# Recognizing a mixed polar and nonpolar surface on a ribonuclease III domain

A surface where nonpolar side chains lie beside asparagine-rich loops makes competing demands: a partner must exclude water from the former while replacing the hydrogen bonds that water offers the latter. Such a site occurs on the ribonuclease III domain-containing protein of [Mycoplasma] cavipharyngis, approached here by a 92-residue minibinder. All structures and binding outcomes below are computed predictions, not measurements.

Target sequence, possibly one domain of the protein: MNVTQKLRNFLNNLGLHHPNNLNYYLQAITHSSYTNEINSNYPSYDRLEFLGDDLVKKIISEHLFRLPNNLSEGDMSENMNKLIQESLIAKFAREIKLDQQILVGKSIQSLSYKTLSHCFKALIAAIYLDQKGEDFVRELINKTLLTRI

Starting binder: MSEAQKRAVKSATKAGKNANLALVDAIELTDDPEYRKAVRKYINKHYTFMKKFKGSPEDVKKLRALVKEIMALVKEVEEYDAAAAAASGKPQ

Here is the predicted structure of the unmutated complex.
């Protein structure tokens, strides 16, 4: 099964049945060790992760603000910090099987919490750009990170 | 830009996006060093070209020519890999 078909299957299993541009997702699963190994200018997930970090925080902030228990700013900050920990995000990356999709250089023996966390955020950005909105992003974050509150 | 040119840009860039996916599938398909070198060259060429892409009629013509070259290489890689697998008895 080639990279493109594996990626389509992964997205379908997430419930994303109508991807518009698979290149967003291909970029999201590309670690810099992979692009370095093939000596390519192809972009890694780094820029997508930058965008995805903001999207995750924005969606979590909105959720915490709308909770009926009227959390203080301090409580919101404390919950945010717990929810964005790399180890927690990496746990959910593995649960959705994102770890099985990441393109890494052949020398990479295991995936760090940082790599998994960054790839998850890059996936969030890819979904946002491809689907042109936050609807599926919210659904995914609700099913993963926000289950911890 | 005219509506006809907007449609031409959309069609050509879609073909380019599909060609990029095909290049990644091709580089993962073959261990042949010359084919890997050729595929890598086109991945880089397409990426570099798209950074400069402005959607002019000339850009669209160049993109379609590049896509044609890419898809010809991808086909050649696929045929070579299939022939090598058949000769070795290894499954595809």
């Amino acid at each position: 099964m080639n990279v493109t078909q594996k990626l389509r299957n992964f997205l379908n299993n997430l419930g994303l049945h109508h991807p518009n541009n698979l290149n967003y997702y291909l970029q999201a699963i590309t670690h810099s060790s992979y692009t370095n190994e093939i000596n390519s200018n192809y972009p890694s997930y780094d820029r997508l992760e930058f965008l995805g970090d903001d999207l995750v925080k924005k969606i979590i902030s909105e959720h915490l603000f709308r909770l009926p228990n009227n959390l203080s700013e301090g409580d919101m900050s404390e919950n945010m910090n717990k929810l964005i920990q790399e180890s927690l995000i990496a746990k959910f990356a593995r649960e959705i099987k994102l770890d099985q999709q990441i393109l890494v250089g052949k020398s990479i023996q295991s995936l760090s919490y940082k790599t998994l966390s960054h790839c998850f955020k890059a996936l969030i950005a890819a979904i946002y750009l491809d689907q042109k909105g936050e609807d599926f992003v919210r659904e995914l974050i609700n099913k993963t990170l926000l289950t911890r509150i | 830009m005219s509506e006809a040119q907007k449609r031409a840009v959309k069609s050509a860039t879609k073909a380019g996006k599909n060609a990029n996916l095909a290049l990644v599938d091709a580089i993962e398909l073959t261990d042949d060093p010359e084919y890997r070198k050729a595929v890598r060259k086109y991945i880089n060429k397409h990426y570099t070209f798209m950074k400069k892409f402005k959607g002019s009629p000339e850009d669209v013509k160049k993109l379609r020519a590049l896509v044609k070259e890419i898809m010809a290489l991808v086909k050649e890689v696929e045929e070579y890999d299939a022939a090598a697998a058949a000769a070795s008895g290894k499954p595809q």

The binder meets the site with helices 1 and 2. Each mutant is made from, and compared with, the best design so far, called the reference.

## Positions along both helices

The first mutant carries V24H and R36L. Predicted outcome: loss of affinity. In the reference, binder Val24 on helix 1 rests against target Leu26, while Arg36 on helix 2 makes no lasting contact. The mutant has no reliably modelled complex. A polar imidazole may suit the leucine poorly, but the effects of the edits cannot be separated.

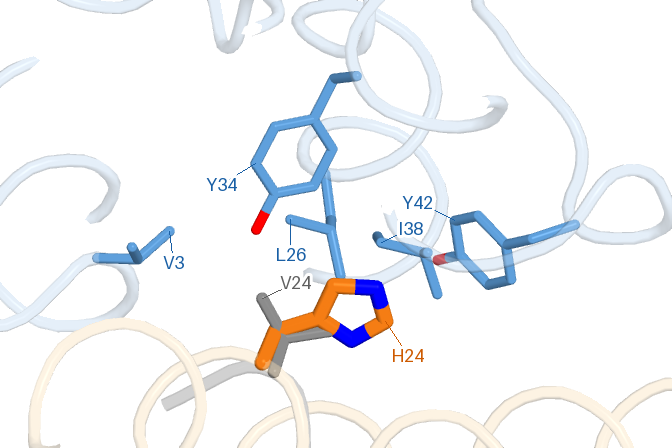
V24H near target Val3, Leu26, Tyr34, Ile38 and Tyr42, with the old side chain gray, the new one orange and target residues blue. Dashes in these pictures mark polar contacts in a single prediction; the description keeps to bonds found in a majority of the models.

For the binder carrying T48I, predicted association is on par with the reference. Binder Thr48, on helix 2, only grazes target Asn41, and isoleucine finds no steady partner. Elsewhere, binder Asp25 gains packing against target Thr4, while binder Asn44 loses its hydrogen bond to target Ser40.

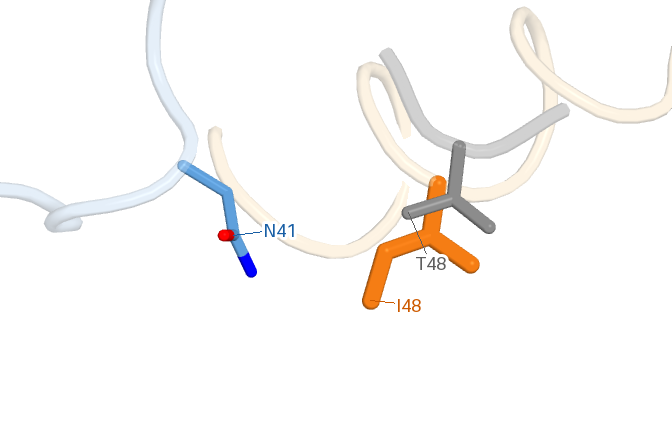
T48I beside target Asn41.

Grafting T48V onto the reference leaves its predicted grip essentially unchanged. Valine likewise makes no steady contact, and the same Asn44 hydrogen bond disappears. Position 48 seems too peripheral for a nonpolar side chain to help, and neither edit is kept.

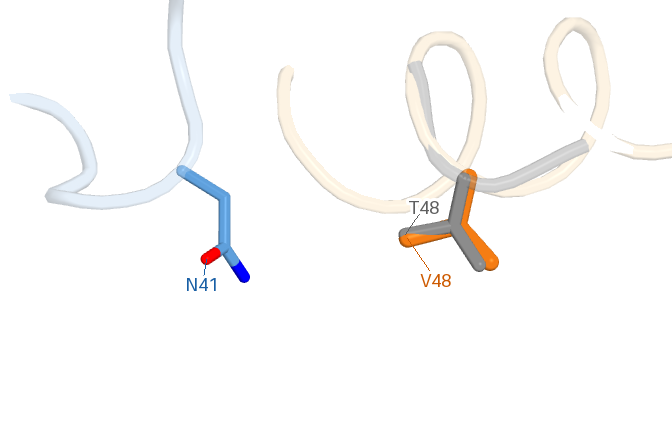
T48V beside target Asn41.

## The target-facing side of helix 1

The next mutant carries D25Y. Predicted outcome: loss of affinity. Binder Asp25 hydrogen-bonds to target Asn2 and Thr4, and to the backbone of Val3 and Thr4, where a target helix begins. Backbone NH groups at the start of a helix lack partners within it, so a compact carboxylate suits them well. Tyrosine probably cannot take over this role, and no dependable binding arrangement emerges.

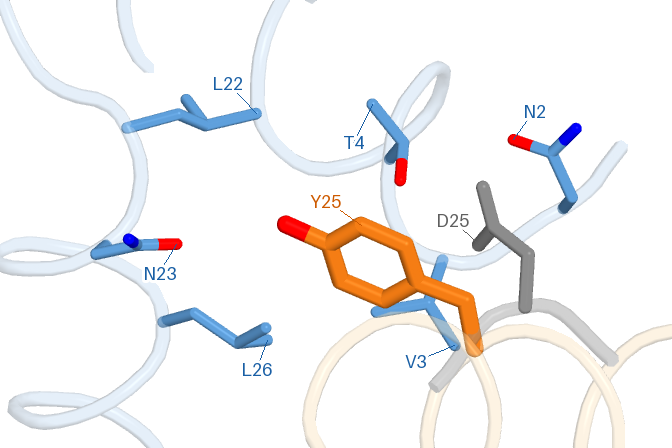
D25Y with target Asn2, Val3 and Thr4.

With K17N and V24I together, association is predicted to be favored over the reference. Binder Asn17 behaves as the lysine does, lying against target Asn21 while its backbone hydrogen-bonds to Asn23. Binder Ile24 keeps the contact with target Leu26 and also reaches Val3. Wider nonpolar burial is a plausible explanation, although neither edit is tested alone. Both enter the reference.

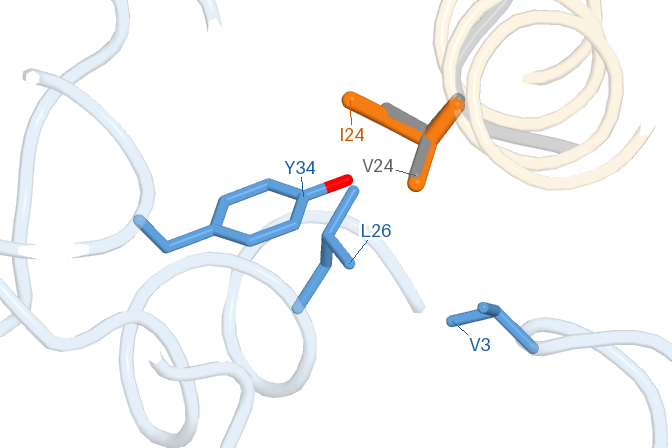
V24I with target Val3, Leu26 and Tyr34.

Introducing E28W greatly loosens the predicted grip. Binder Glu28 lies against target Val3 and Tyr34 and hydrogen-bonds to the tyrosine. With tryptophan, the model cannot place the binder with confidence. The indole cannot accept a hydrogen bond as a carboxylate does, and may also be too bulky.

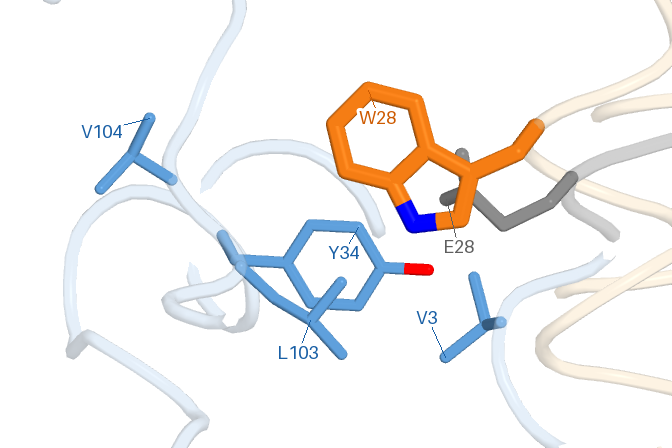
E28W among target Val3, Tyr34, Leu103 and Val104.

## Around the target's N-terminal segment

Another mutant combines N20R and L21I on helix 1. Predicted outcome: loss of affinity. Binder Asn20 hydrogen-bonds to target Asn23, whereas arginine only packs against Asn23, Tyr42 and Pro43. At binder position 21, isoleucine keeps target Leu22 and Asn23 but exchanges Leu26 for Thr4. Binder Ile24 gains contact with target Tyr42, and binder Asn17 leaves target Asn21. The new packing apparently fails to repay what is lost, though either edit could be responsible.

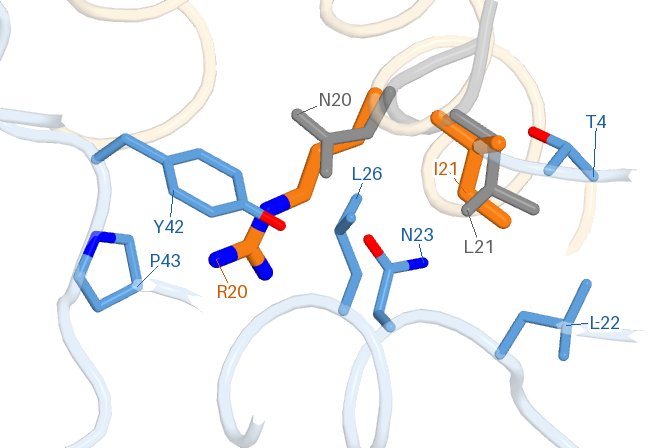
N20R and L21I with target Thr4, Leu22, Asn23, Leu26, Tyr42 and Pro43.

For the binder carrying D25L and N44D, predicted association is strongly disfavored, and no trustworthy complex forms in the model. Leucine offers no side-chain hydrogen bonds to replace those of Asp25. On helix 2, Asn44, which hydrogen-bonds to target Ser40 and the backbone of Asn41, becomes charged. The loss at position 25 fits the tyrosine result, but this mutant cannot apportion the blame.

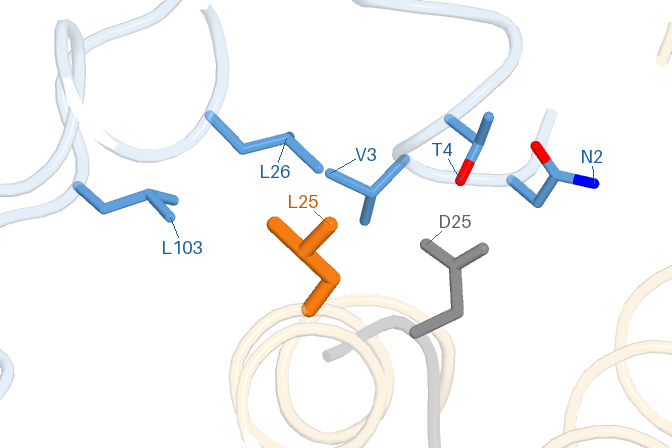
D25L with target Asn2, Val3 and Thr4.

On its own, D25S loosens the predicted grip. Serine still touches target Asn2 and hydrogen-bonds to the Val3 backbone, but the bonds to Asn2 and Thr4 vanish. Binder Asn17, Glu28 and Asn44 also lose packing. A short hydroxyl side chain seems to replace only part of what the carboxylate does.

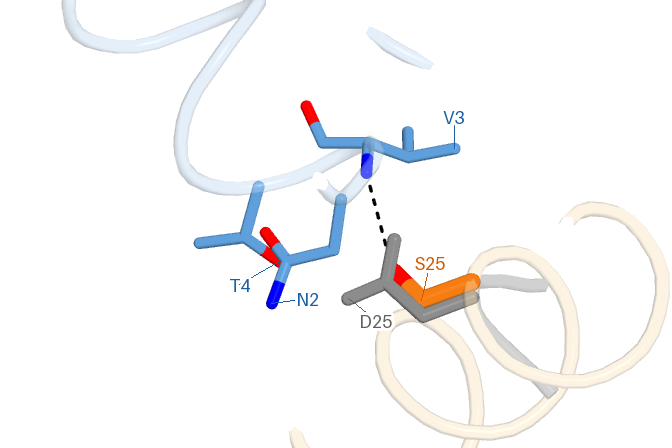
D25S facing target Asn2, Val3 and Thr4.

The mutant that follows pairs N17Q with D25N. Predicted outcome: loss of affinity. Binder Gln17 preserves the contacts of asparagine. Binder Asn25 retains the hydrogen bonds to target Val3 and Thr4, but loses the one to Asn2. Since the shape is nearly conserved, the missing charge may matter, although a contribution from N17Q cannot be excluded.

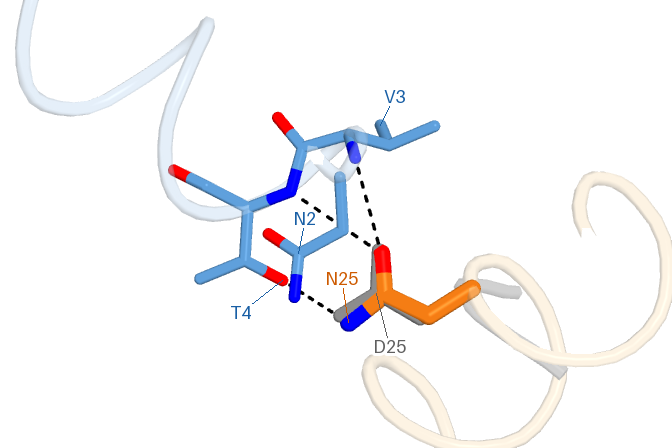
D25N facing target Asn2, Val3 and Thr4.

## Helix 1 between target Val3 and Tyr34

With I24F, predicted association is strongly favored over the reference. Binder Ile24 touches target Val3 and Leu26. Phenylalanine gives up Val3 but lies against Leu26, Tyr34, Tyr42 and Leu103, suggesting that the ring fills a nonpolar hollow that valine and isoleucine only partly occupy and that the more polar histidine may suit less well. Binder Asn17 also gains a hydrogen bond to target Asn21, while binder Leu21 loses touch with target Asn23. The edit is carried forward.

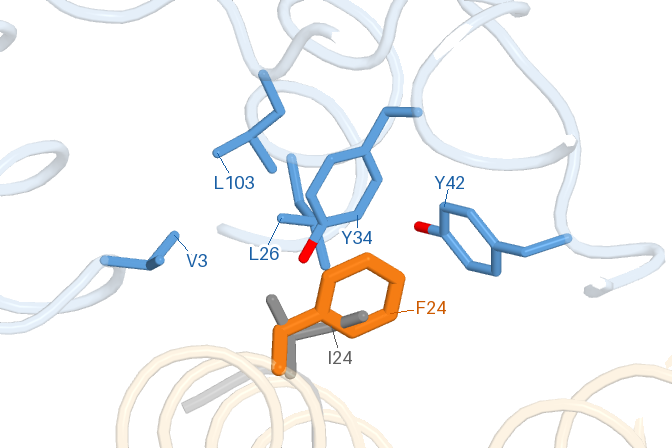
I24F among target Val3, Leu26, Tyr34, Tyr42 and Leu103.

Grafting L21M and D25E onto this reference greatly loosens its predicted grip. Binder Met21 keeps target Leu22 and Leu26 and adds Thr4. Binder Glu25 still touches target Asn2 and hydrogen-bonds to Thr4, but loses the bonds to Asn2 and to the backbone. Binder Glu28 also leaves target Val3. The extra methylene at position 25 probably misplaces the carboxylate, though methionine may share the cost.

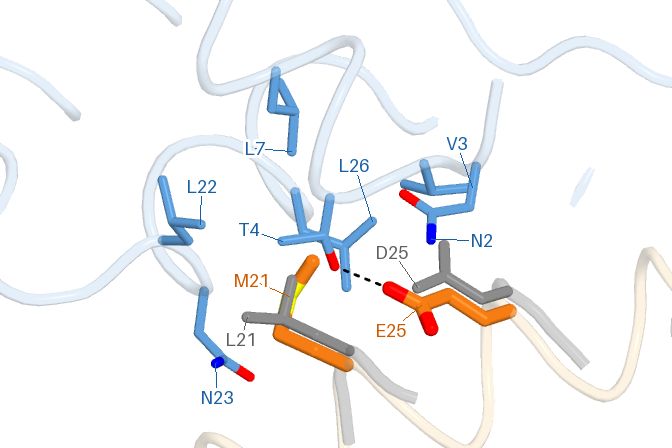
L21M and D25E with target Asn2, Val3, Thr4, Leu22 and Leu26.

A further mutant carries E28D. Predicted outcome: a large loss of affinity. Aspartate merely brushes target Met1, Val3 and Tyr34, giving up the packing and the tyrosine hydrogen bond of glutamate. Binder Asn17 also loses its bond to target Asn21. With the charge unchanged, reach appears decisive, and the tryptophan result suggests that size alone is not enough either.

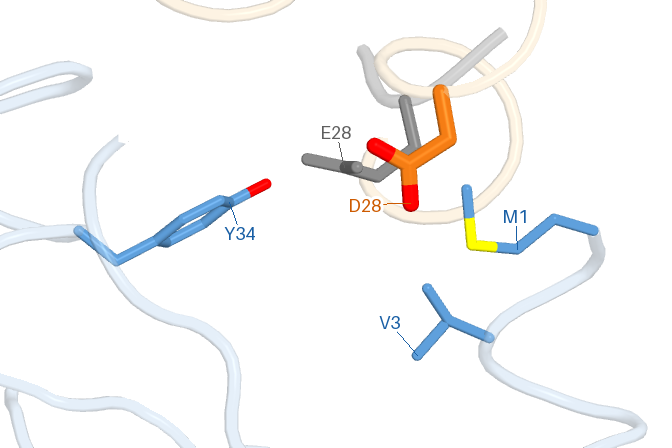
E28D near target Met1, Val3 and Tyr34.

## Helix 2 and the target loop around Ser40

For the binder carrying V39I and N44D, predicted association is favored over the reference. Neither valine nor isoleucine at binder position 39 steadily touches the target. Binder Asp44 reproduces the packing and hydrogen bonds of asparagine with target Ser40 and Asn41. Meanwhile, binder Glu28 leaves target Val3, and binder Arg40 leaves target Ile38. These contacts do not explain the gain, but both edits are kept. Since Asp44 is tolerated here, D25L looks the likelier culprit in their earlier pairing.

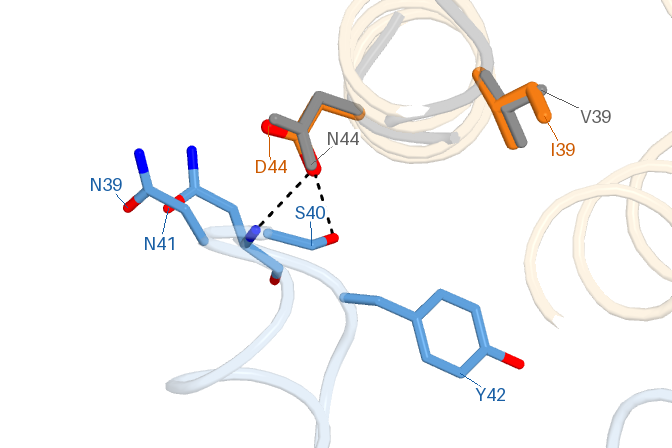
V39I and N44D near target Asn39, Ser40, Asn41 and Tyr42.

Adding R40V improves the predicted grip. Binder Arg40 lies against target Asn39 and Ser40 and hydrogen-bonds to the Asn39 backbone. Valine gives up Asn39, keeps Ser40 and restores contact with Ile38. A compact nonpolar side chain against that isoleucine may be worth more than a hydrogen bond from a long, flexible one. The edit is retained.

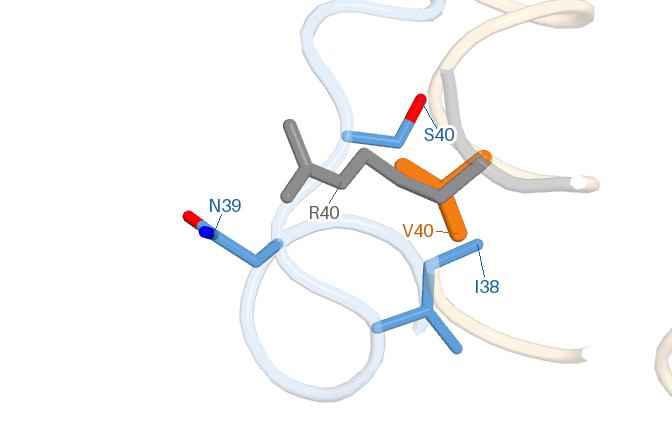
R40V with target Ile38, Asn39 and Ser40.

## The assembled interface

The best design overall differs from the start by K17N, V24F, V39I, R40V and N44D. It is predicted to bind far better, through a confidently modelled interface.

Final binder: MSEAQKRAVKSATKAGNNANLALFDAIELTDDPEYRKAIVKYIDKHYTFMKKFKGSPEDVKKLRALVKEIMALVKEVEEYDAAAAAASGKPQ

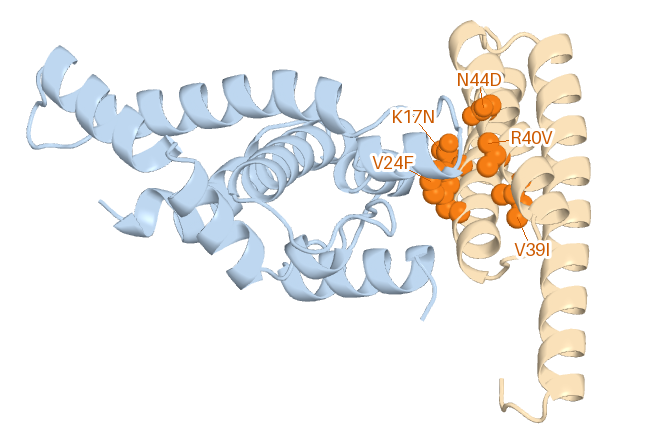
The final complex, with the target pale blue, the binder pale orange and side chains that differ from the start as orange spheres.

The predictions favor a nonpolar center flanked by precisely placed acids. On helix 1, they favor phenylalanine at binder position 24, among target Leu26, Tyr34, Tyr42 and Leu103, with Leu21 alongside against target Leu22 and Leu26. They favor aspartate at 25 for the target backbone at Val3 and Thr4, and glutamate at 28 to reach target Tyr34. Binder Asn17 adds a peripheral hydrogen bond to target Asn21.

On helix 2, the predictions favor a small nonpolar residue at 40, against target Ile38, and accept asparagine or aspartate at 44 for the loop at Ser40 and Asn41. Binder Ile43 and Tyr47, both untested, cover target Tyr42 and Pro43. Nonpolar edits at 48 offer no predicted benefit. The clearest thing to avoid is replacing Asp25 or Glu28, even with the other acid, since every mutant that does so is predicted to bind less well.